Biochemist: What surface does this nanobody cover on Ps3, the putative prophage protein from Oscillatoriales?

The target sequence is MKSALDVARYFLCRVDREAGDTISGLKLQKLVYYAQAWSLVFRSQPLFDRDIEAWVSGPIVRDVWDQYKAYKYSDIPAPDNFEEEFDEDEIEVLEEVWNAYGELSAKHLAELTQSETPWLNARQGLEPAETSTKIISREDMKSCYAPLVEA

The starting nanobody is EVQVVESGGGLVQPGGSLRLSCAASGFTSGYIEVYMGWYRQAPGNQHERVAIINKFGKTKYPDSVKGRFTISRDNAKNTGYLQMNSLKSEDTAVYYCATGYVNIYLELLVYWGQGTQVTVSS

Here is the predicted structure of the unmutated complex.
């Protein structure tokens, strides 16, 4: 089982910095969220064993927030030394997520997550701008993103 | 663009076996592959899903074929296989291979083969 920070670092290293691409903390959080969601759909197993919270801005993993919050809206650089070894199935999930979502803006990704049932269900009964740390259900993530497995 | 070609259909006696193959080629940028699988259609009926599998080996079968049909795939060849055992006359149908993809809005796009006839008759 990898950590949420390992997943975050995978995506930080995936950014094509030579092409001038950047990544903000908000975008990083959404990619980490989608990686977990699609892992639950594809493999019935999480990539990391941390809860995801339903913040106003969309899904947030607290460990990733704590690590990178000092960058605010600025680009988060690639880590200097990252040698975490993901297995083949983990890499396949991460690359599917990157290929589908990696070119979207942080704003677009946040809006997507805010329109989907996992975040909406965790926010049920809250005002739109109300702060919350309620946990997004793994069951809701699995059922929302699994159109192929419906009966 | 994805192209799908199936093969392996034919005539077989009740209780017999057949193995269907599905070769997929091409790709769809910006989509997530969610399944490869088999559907069947008998005359006068709607399509019935008979087996699906994802890249990670997770499978689903309806009760009508569970225990008799087994889907597998070779990811390196992008090819799926349907092993059909203990065939019954009600399994007679045109079998279609399909590959399903979703975009970021979770809208499904399915690529279909042309179908292969399976006939179970004594």
């Amino acid at each position: 089982m990898k950590s949420a920070l390992d997943v975050a670092r995978y995506f930080l290293c995936r950014v094509d910095r030579e092409a001038g691409d950047t990544i903000s903390g908000l975008k990083l959080q959404k990619l980490v969220y989608y990686a977990q969601a699609w892992s639950l759909v594809f493999r019935s197993q999480p990539l990391f064993d941390r809860d995801i919270e339903a913040w106003v801005s969309g899904p947030i993993v607290r460990d990733v927030w704590d690590q990178y919050k000092a960058y605010k809206y600025s680009d988060i650089p690639a880590p200097d030394n990252f040698e975490e070894e993901f297995d083949e199935d983990e890499i396949e999930v991460l690359e599917e997520v990157w290929n589908a979502y990696g070119e979207l803006s942080a704003k677009h990704l946040a809006e997507l997550t805010q329109s989907e049932t996992p975040w909406l269900n965790a926010r049920q009964g809250l005002e739109p701008a109300e702060t919350s740390t309620k946990i997004i259900s793994r069951e809701d993530m699995k059922s929302c993103y699994a159109p192929l497995v419906e009966a | 663009e994805v192209q799908v070609v199936e093969s392996g259909g034919g005539l077989v006696q009740p209780g017999g076996s057949l193995r269907l193959s599905c070769a997929a080629s091409g790709f769809t940028s910006g989509y997530i592959e969610v399944y490869m699988g088999w559907y069947r259609q008998a005359p006068g009926n709607q399509h019935e899903r008979v087996a699906i599998i994802n890249k990670f080996g997770k499978t689903k079968y309806p009760d009508s074929v569970k225990g008799r049909f087994t889907i597998s795939r070779d990811n390196a060849k992008n090819t799926g296989y349907l092993q059909m055992n203990s065939l019954k006359s009600e399994d007679t149908a045109v079998y279609y291979c399909a590959t399903g993809y979703v975009n970021i809005y979770l809208e499904l796009l399915v690529y279909w083969g042309q179908g292969t006839q399976v006939t179970v008759s004594s």

Structural biologist: A mostly helical face, where target W38, F42, A100 and Y101 form a hydrophobic patch beside acidic D89, E92 and E96. Numbering is sequential along each chain, without an antibody scheme. All structures and binding effects here are computed, with no experimental test. Each design is built on and compared with the best so far, the reference.

Biochemist: What impact does I104V have on binding strength?

Structural biologist: Predicted strength increases. This CDR3 side chain loses a carbon, yet keeps its contacts with target Y101, L104 and L112 and adds A100. Valine may simply fit that hydrophobic spot better. This design becomes the reference.

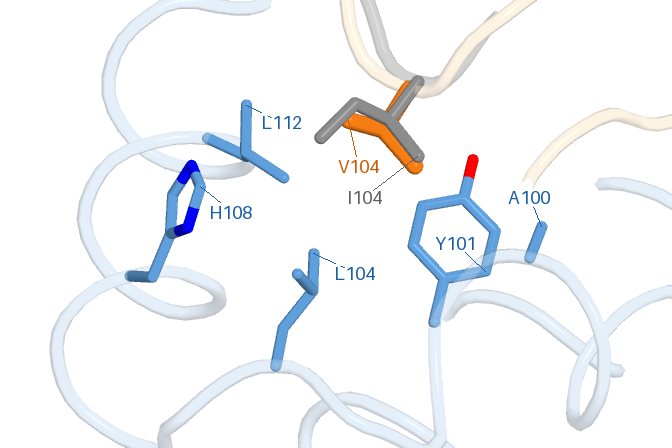
I104V beside target A100, Y101, L104, H108 and L112, with the old side chain gray, the new one orange and target residues blue. Here and below, any dashes link polar atoms that lie close in one sampled model; the discussion ignores those that don't recur across predictions.

Biochemist: Is binding enhanced by E33R?

Structural biologist: No, the prediction is diminished binding. In CDR1, arginine turns a like-charge encounter with target E96 into a salt bridge and a backbone hydrogen bond. However, binder I32, V34 and R49 lose contacts with target Y101, W38 and E150 respectively, which may outweigh the gains.

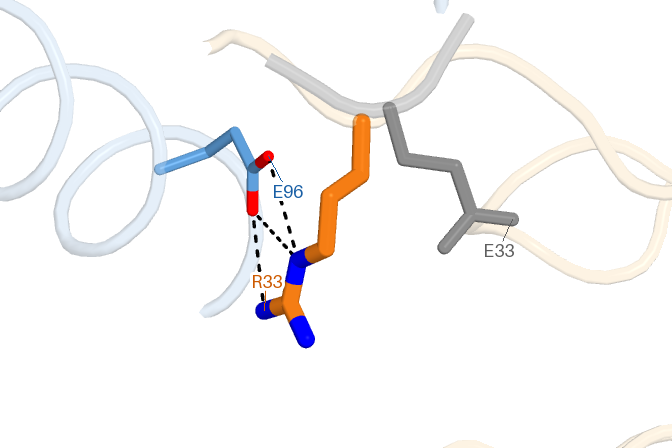
E33R with target E96.

Biochemist: Would V110E hurt how the binder sticks?

Structural biologist: Yes, it's predicted to hurt badly. The CDR3 valine has no consistent target contact, and the glutamate version cannot be placed reliably, so contacts don't explain the drop.

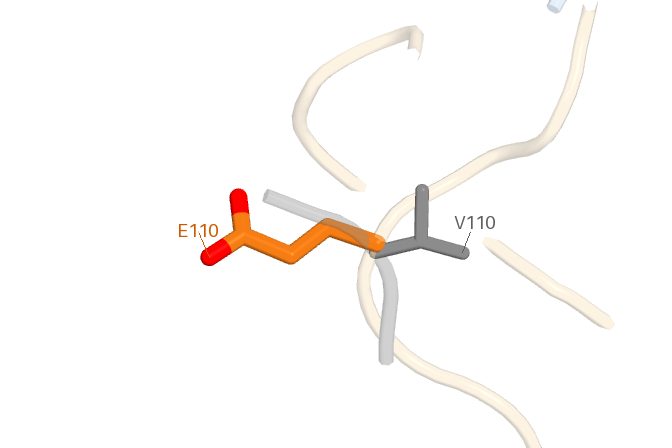
V110E laid onto the earlier design's pose, with no target residue near enough to draw.

Biochemist: Does E33D/N54S push affinity up or down?

Structural biologist: Far down, as modelled. In the reference, binder E33 sits near the like charge of target E96, and N54 in CDR2 hydrogen-bonds to the backbone of target F42. Aspartate keeps that charge and serine is shorter than asparagine, but no dependable pose emerges, and neither replacement can be blamed alone.

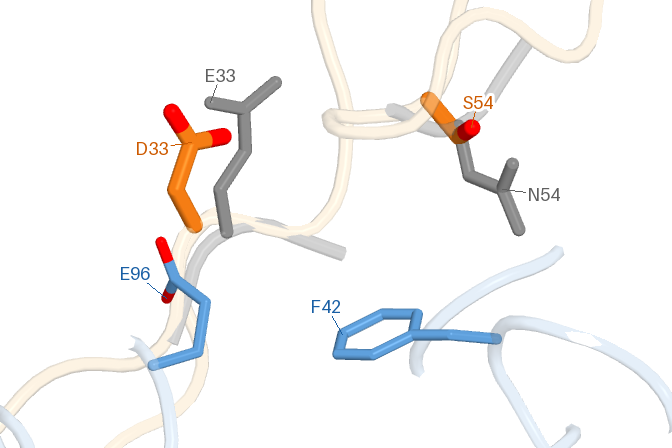
E33D/N54S with target F42 and E96.

Biochemist: Is binding gained or reduced with G30V/L106D?

Structural biologist: Reduced, by prediction, and the pose changes. Binder position 106 leaves target Y145 and L148 and, as aspartate, hydrogen-bonds to target V56 and S57. Binder position 30 moves from grazing target N99 and A100 to resting on Y73. Putting charge at a hydrophobic contact could drive the shift, though the valine may contribute.

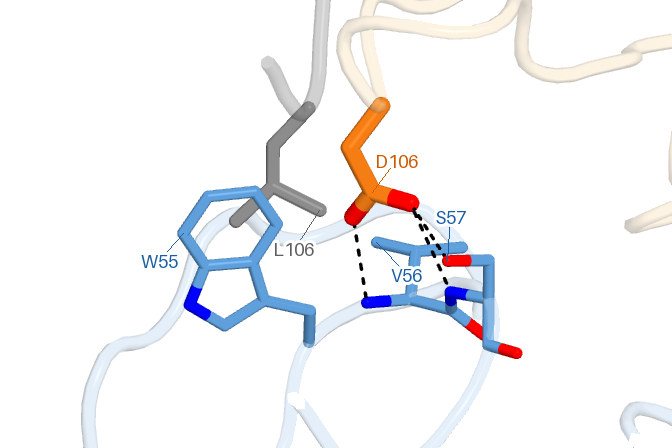
L106D with target W55, V56 and S57, the old binder laid onto the new pose.

Biochemist: Summarise the binding consequence of K55L/F56L.

Structural biologist: Reduced predicted binding. In CDR2, L56 touches the same target residues as the phenylalanine, but L55 cannot keep lysine's salt bridges to target E92 and E96. Binder N54 and R49 also lose hydrogen bonds. The missing charge pairing is a plausible cause, though not isolated.

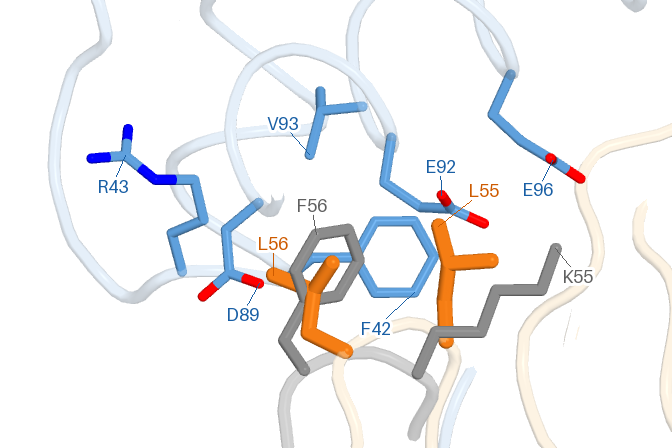
K55L/F56L with target F42, R43, D89, E92, V93 and E96.

Biochemist: How does I32L/Y101L affect binding strength?

Structural biologist: Computed strength increases. Binder L32 keeps isoleucine's contacts with target W38, F42, A100 and Y101 and also reaches E96. Binder position 101 makes no lasting contact either way, so a better fit at 32 is the likelier explanation, although the pair is not separated. Both replacements join I104V in the reference.

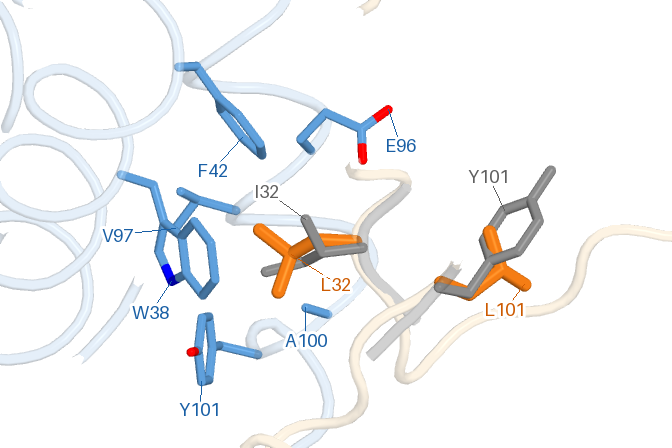
I32L/Y101L with target W38, F42, E96, V97, A100 and Y101.

Biochemist: Does E33P enhance binding?

Structural biologist: No, expected binding is greatly diminished. Proline rests against target E96 but loses the backbone hydrogen bond that binder E33 now makes there, presumably because it has no amide hydrogen. Binder T28 and Y31 also lose backbone bonds to target N99, and new CDR1 bonds to target A100 and E103 apparently don't compensate.

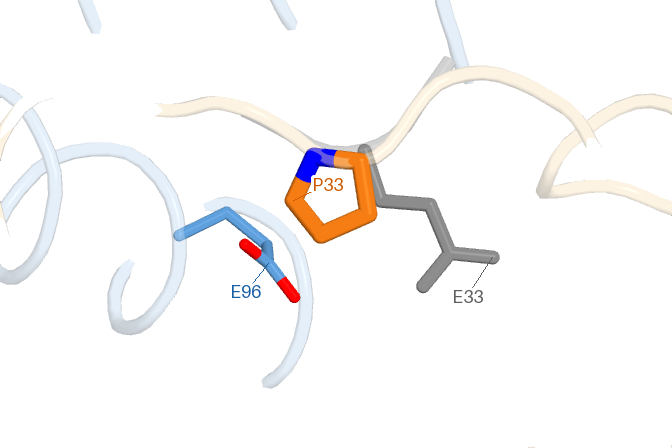
E33P with target E96.

Biochemist: Would Y31K/L101Y hurt binding?

Structural biologist: No, the prediction shows no real effect. Binder position 31 bonds to target N99 through its backbone, which lysine does too, and binder position 101 still has no regular partner. The reference stays.

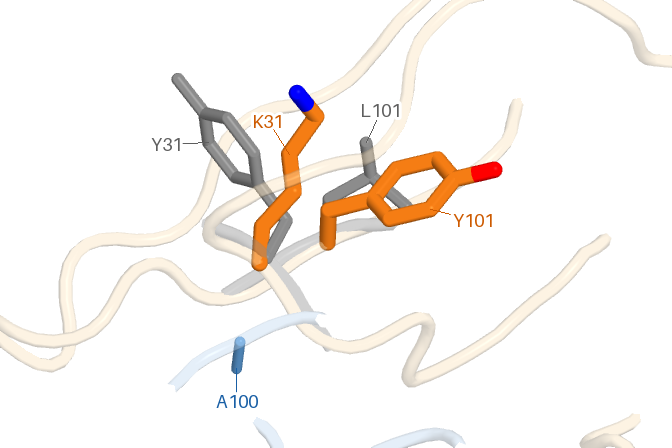
Y31K/L101Y with target A100.

Biochemist: In your view, does E33R/N54A move affinity up or down?

Structural biologist: Neither, it seems from the modelling. Binder R33 keeps the backbone bond to target E96 and adds a salt bridge, while A54 gives up the hydrogen bond to target F42 and only brushes V149. Gain and loss may cancel, but E33R alone is unfavorable in the earlier reference, so that reading is uncertain.

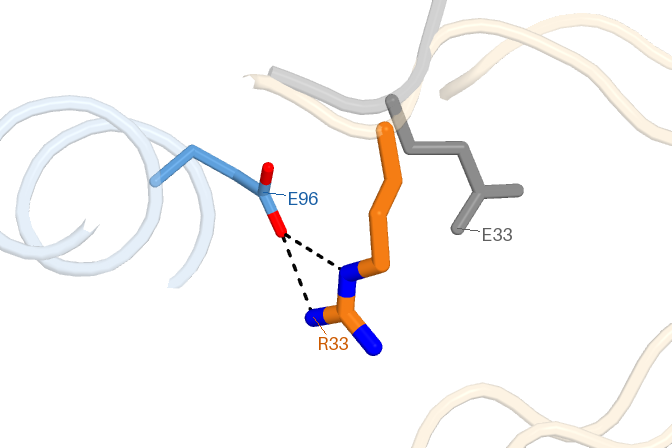
E33R with target E96.

Biochemist: Is binding gained or reduced with Y35N?

Structural biologist: Reduced, in the prediction. The CDR1 tyrosine only skims target V149, whereas asparagine hydrogen-bonds to its backbone. The contacts don't account for the loss, and an added hydrogen bond evidently need not improve a design.

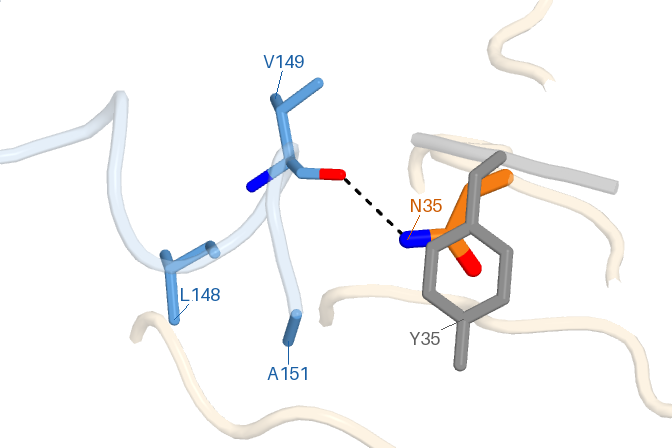
Y35N with target L148, V149 and A151.

Biochemist: Sum up what Y31D does to binding.

Structural biologist: Sharply reduced binding is predicted. Binder positions 28 and 31 lose their backbone bonds to target N99, and binder L32 loses contact with target E96 and Y101. The aspartate lies at the fringe of target E96, so repulsion may unsettle the loop.

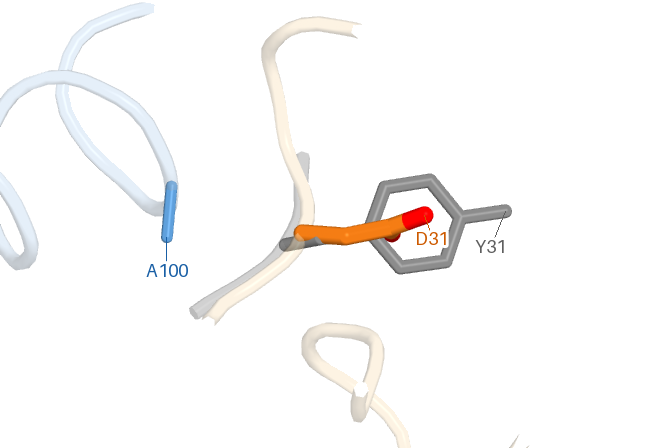
Y31D with target A100.

Biochemist: What is the impact of Y31R on binding strength?

Structural biologist: Modelled strength is essentially unaffected. Arginine also lacks the backbone bond to target N99, making only glancing contact with E96, N99 and A100. That suggests aspartate's problem lies more in its negative charge than in losing that one bond.

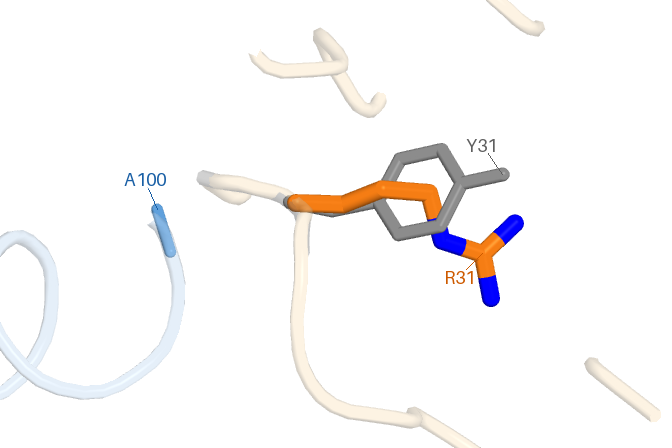
Y31R with target A100.

Biochemist: Is binding enhanced by Y31F/L108H?

Structural biologist: No, it is predicted to be much diminished. In the reference, binder Y31 bonds to target N99 through its backbone, and L108 in CDR3 hardly meets target L148. The new design has no trustworthy pose, leaving the cause unexplained.

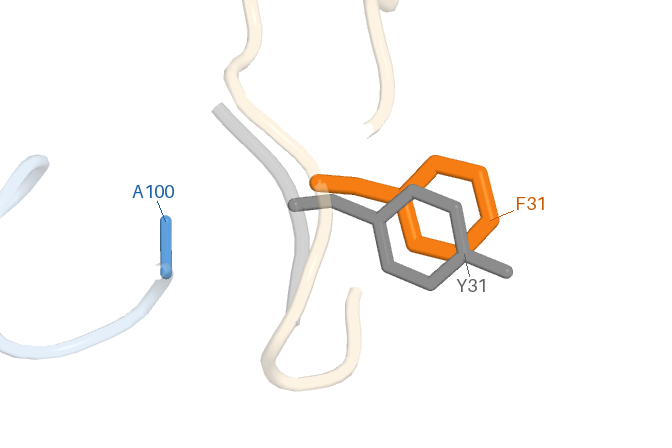
Y31F with target A100.

Biochemist: Would Y31K/N54S weaken the binder's hold?

Structural biologist: Yes, it's predicted to weaken it severely. Binder K31 keeps the backbone bond to target N99, while S54 loses asparagine's bond to target F42 and finds no stable substitute. Y31K is tolerated alongside L101Y, so suspicion falls on serine. Yet E33R/N54A loses the same bond without a net penalty, so that bond may not be the whole explanation.

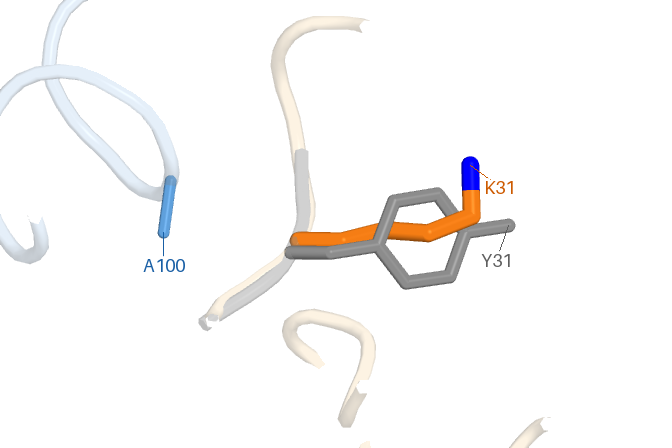
Y31K with target A100.

Biochemist: Which way does K55Y push affinity?

Structural biologist: Steeply down, by computation. Tyrosine hydrogen-bonds to target E96 but gives up lysine's salt bridges to E92 and E96, and binder N54 loses its bond to target F42. Together with the leucine design, this suggests that the acidic patch favors a positive charge here.

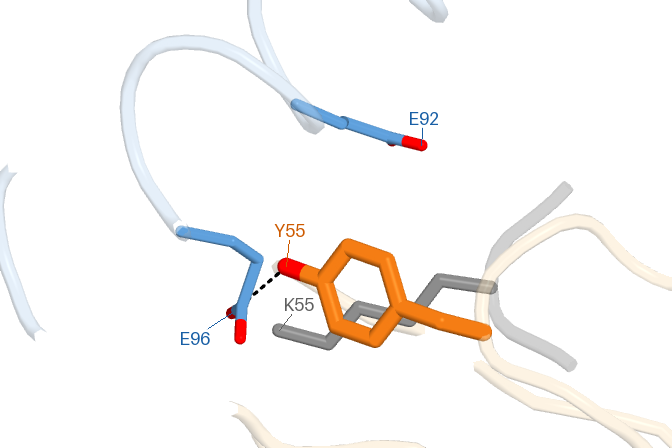
K55Y with target E92 and E96.

Biochemist: Is binding gained or reduced with G30L?

Structural biologist: Neither; predicted binding is about unchanged. Leucine keeps glycine's backbone-to-backbone bond with target N99 and adds packing against target E103 and L104. There seems to be room for a side chain but little reward, and the reference keeps glycine.

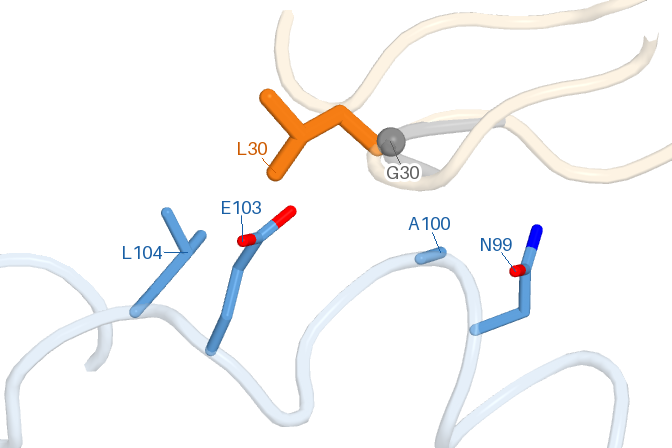
G30L with target N99, A100, E103 and L104.

Biochemist: Summarise the consequence of F56V/Y105N.

Structural biologist: Enhanced predicted binding. Binder V56 retains target F42, R43 and D89 but lets go of E92 and V93. In CDR3, N105 loses tyrosine's hydrogen bond to target H108 and most of its contact with L112. Meanwhile binder V34 gains packing against target W38, binder N54 against target F42, and binder K58 bonds to the backbone of target R43. Smaller side chains may let their neighbors settle closer, though neither replacement can take sole credit. Both enter the reference.

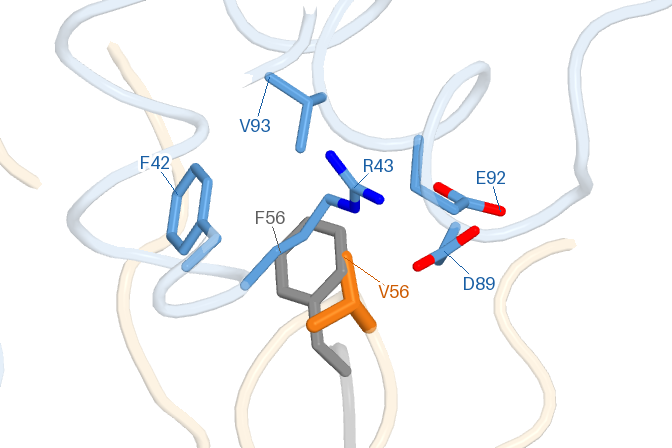
F56V with target F42, R43, D89, E92 and V93.

Biochemist: Which design is best overall?

Structural biologist: The one carrying I32L/F56V/Y101L/I104V/Y105N. Its predicted binding is far better than the starting nanobody's, and its interface is modelled with confidence.

Its sequence is EVQVVESGGGLVQPGGSLRLSCAASGFTSGYLEVYMGWYRQAPGNQHERVAIINKVGKTKYPDSVKGRFTISRDNAKNTGYLQMNSLKSEDTAVYYCATGLVNVNLELLVYWGQGTQVTVSS

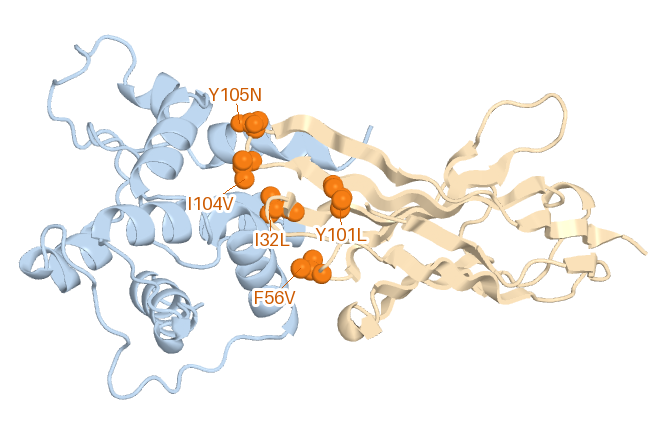
The whole final complex, with the target pale blue, the binder pale orange and side chains that differ from the start as orange spheres.

Biochemist: So what does this target want from a binder?

Structural biologist: The predictions favor aliphatic side chains on its hydrophobic surface: binder L32 and V34 against target W38 and F42, binder V104 against target A100, Y101, L104 and L112, and binder L106 against target Y145 and L148. Fit seems to matter more than bulk, with the smaller binder V56 and N105 favored as a pair.

For polar contacts, they favor a CDR1 backbone free to hydrogen-bond with target N99 and E96, a positive lysine at binder 55 facing target E96, and asparagine at binder 54 against the backbone of target F42.

On the binder, they argue against aspartate at 31, proline at 33, asparagine at 35, tyrosine at 55 and glutamate at 110. Serine at 54, leucine at 55 and aspartate at 106 also look best avoided, though that evidence comes only from paired replacements.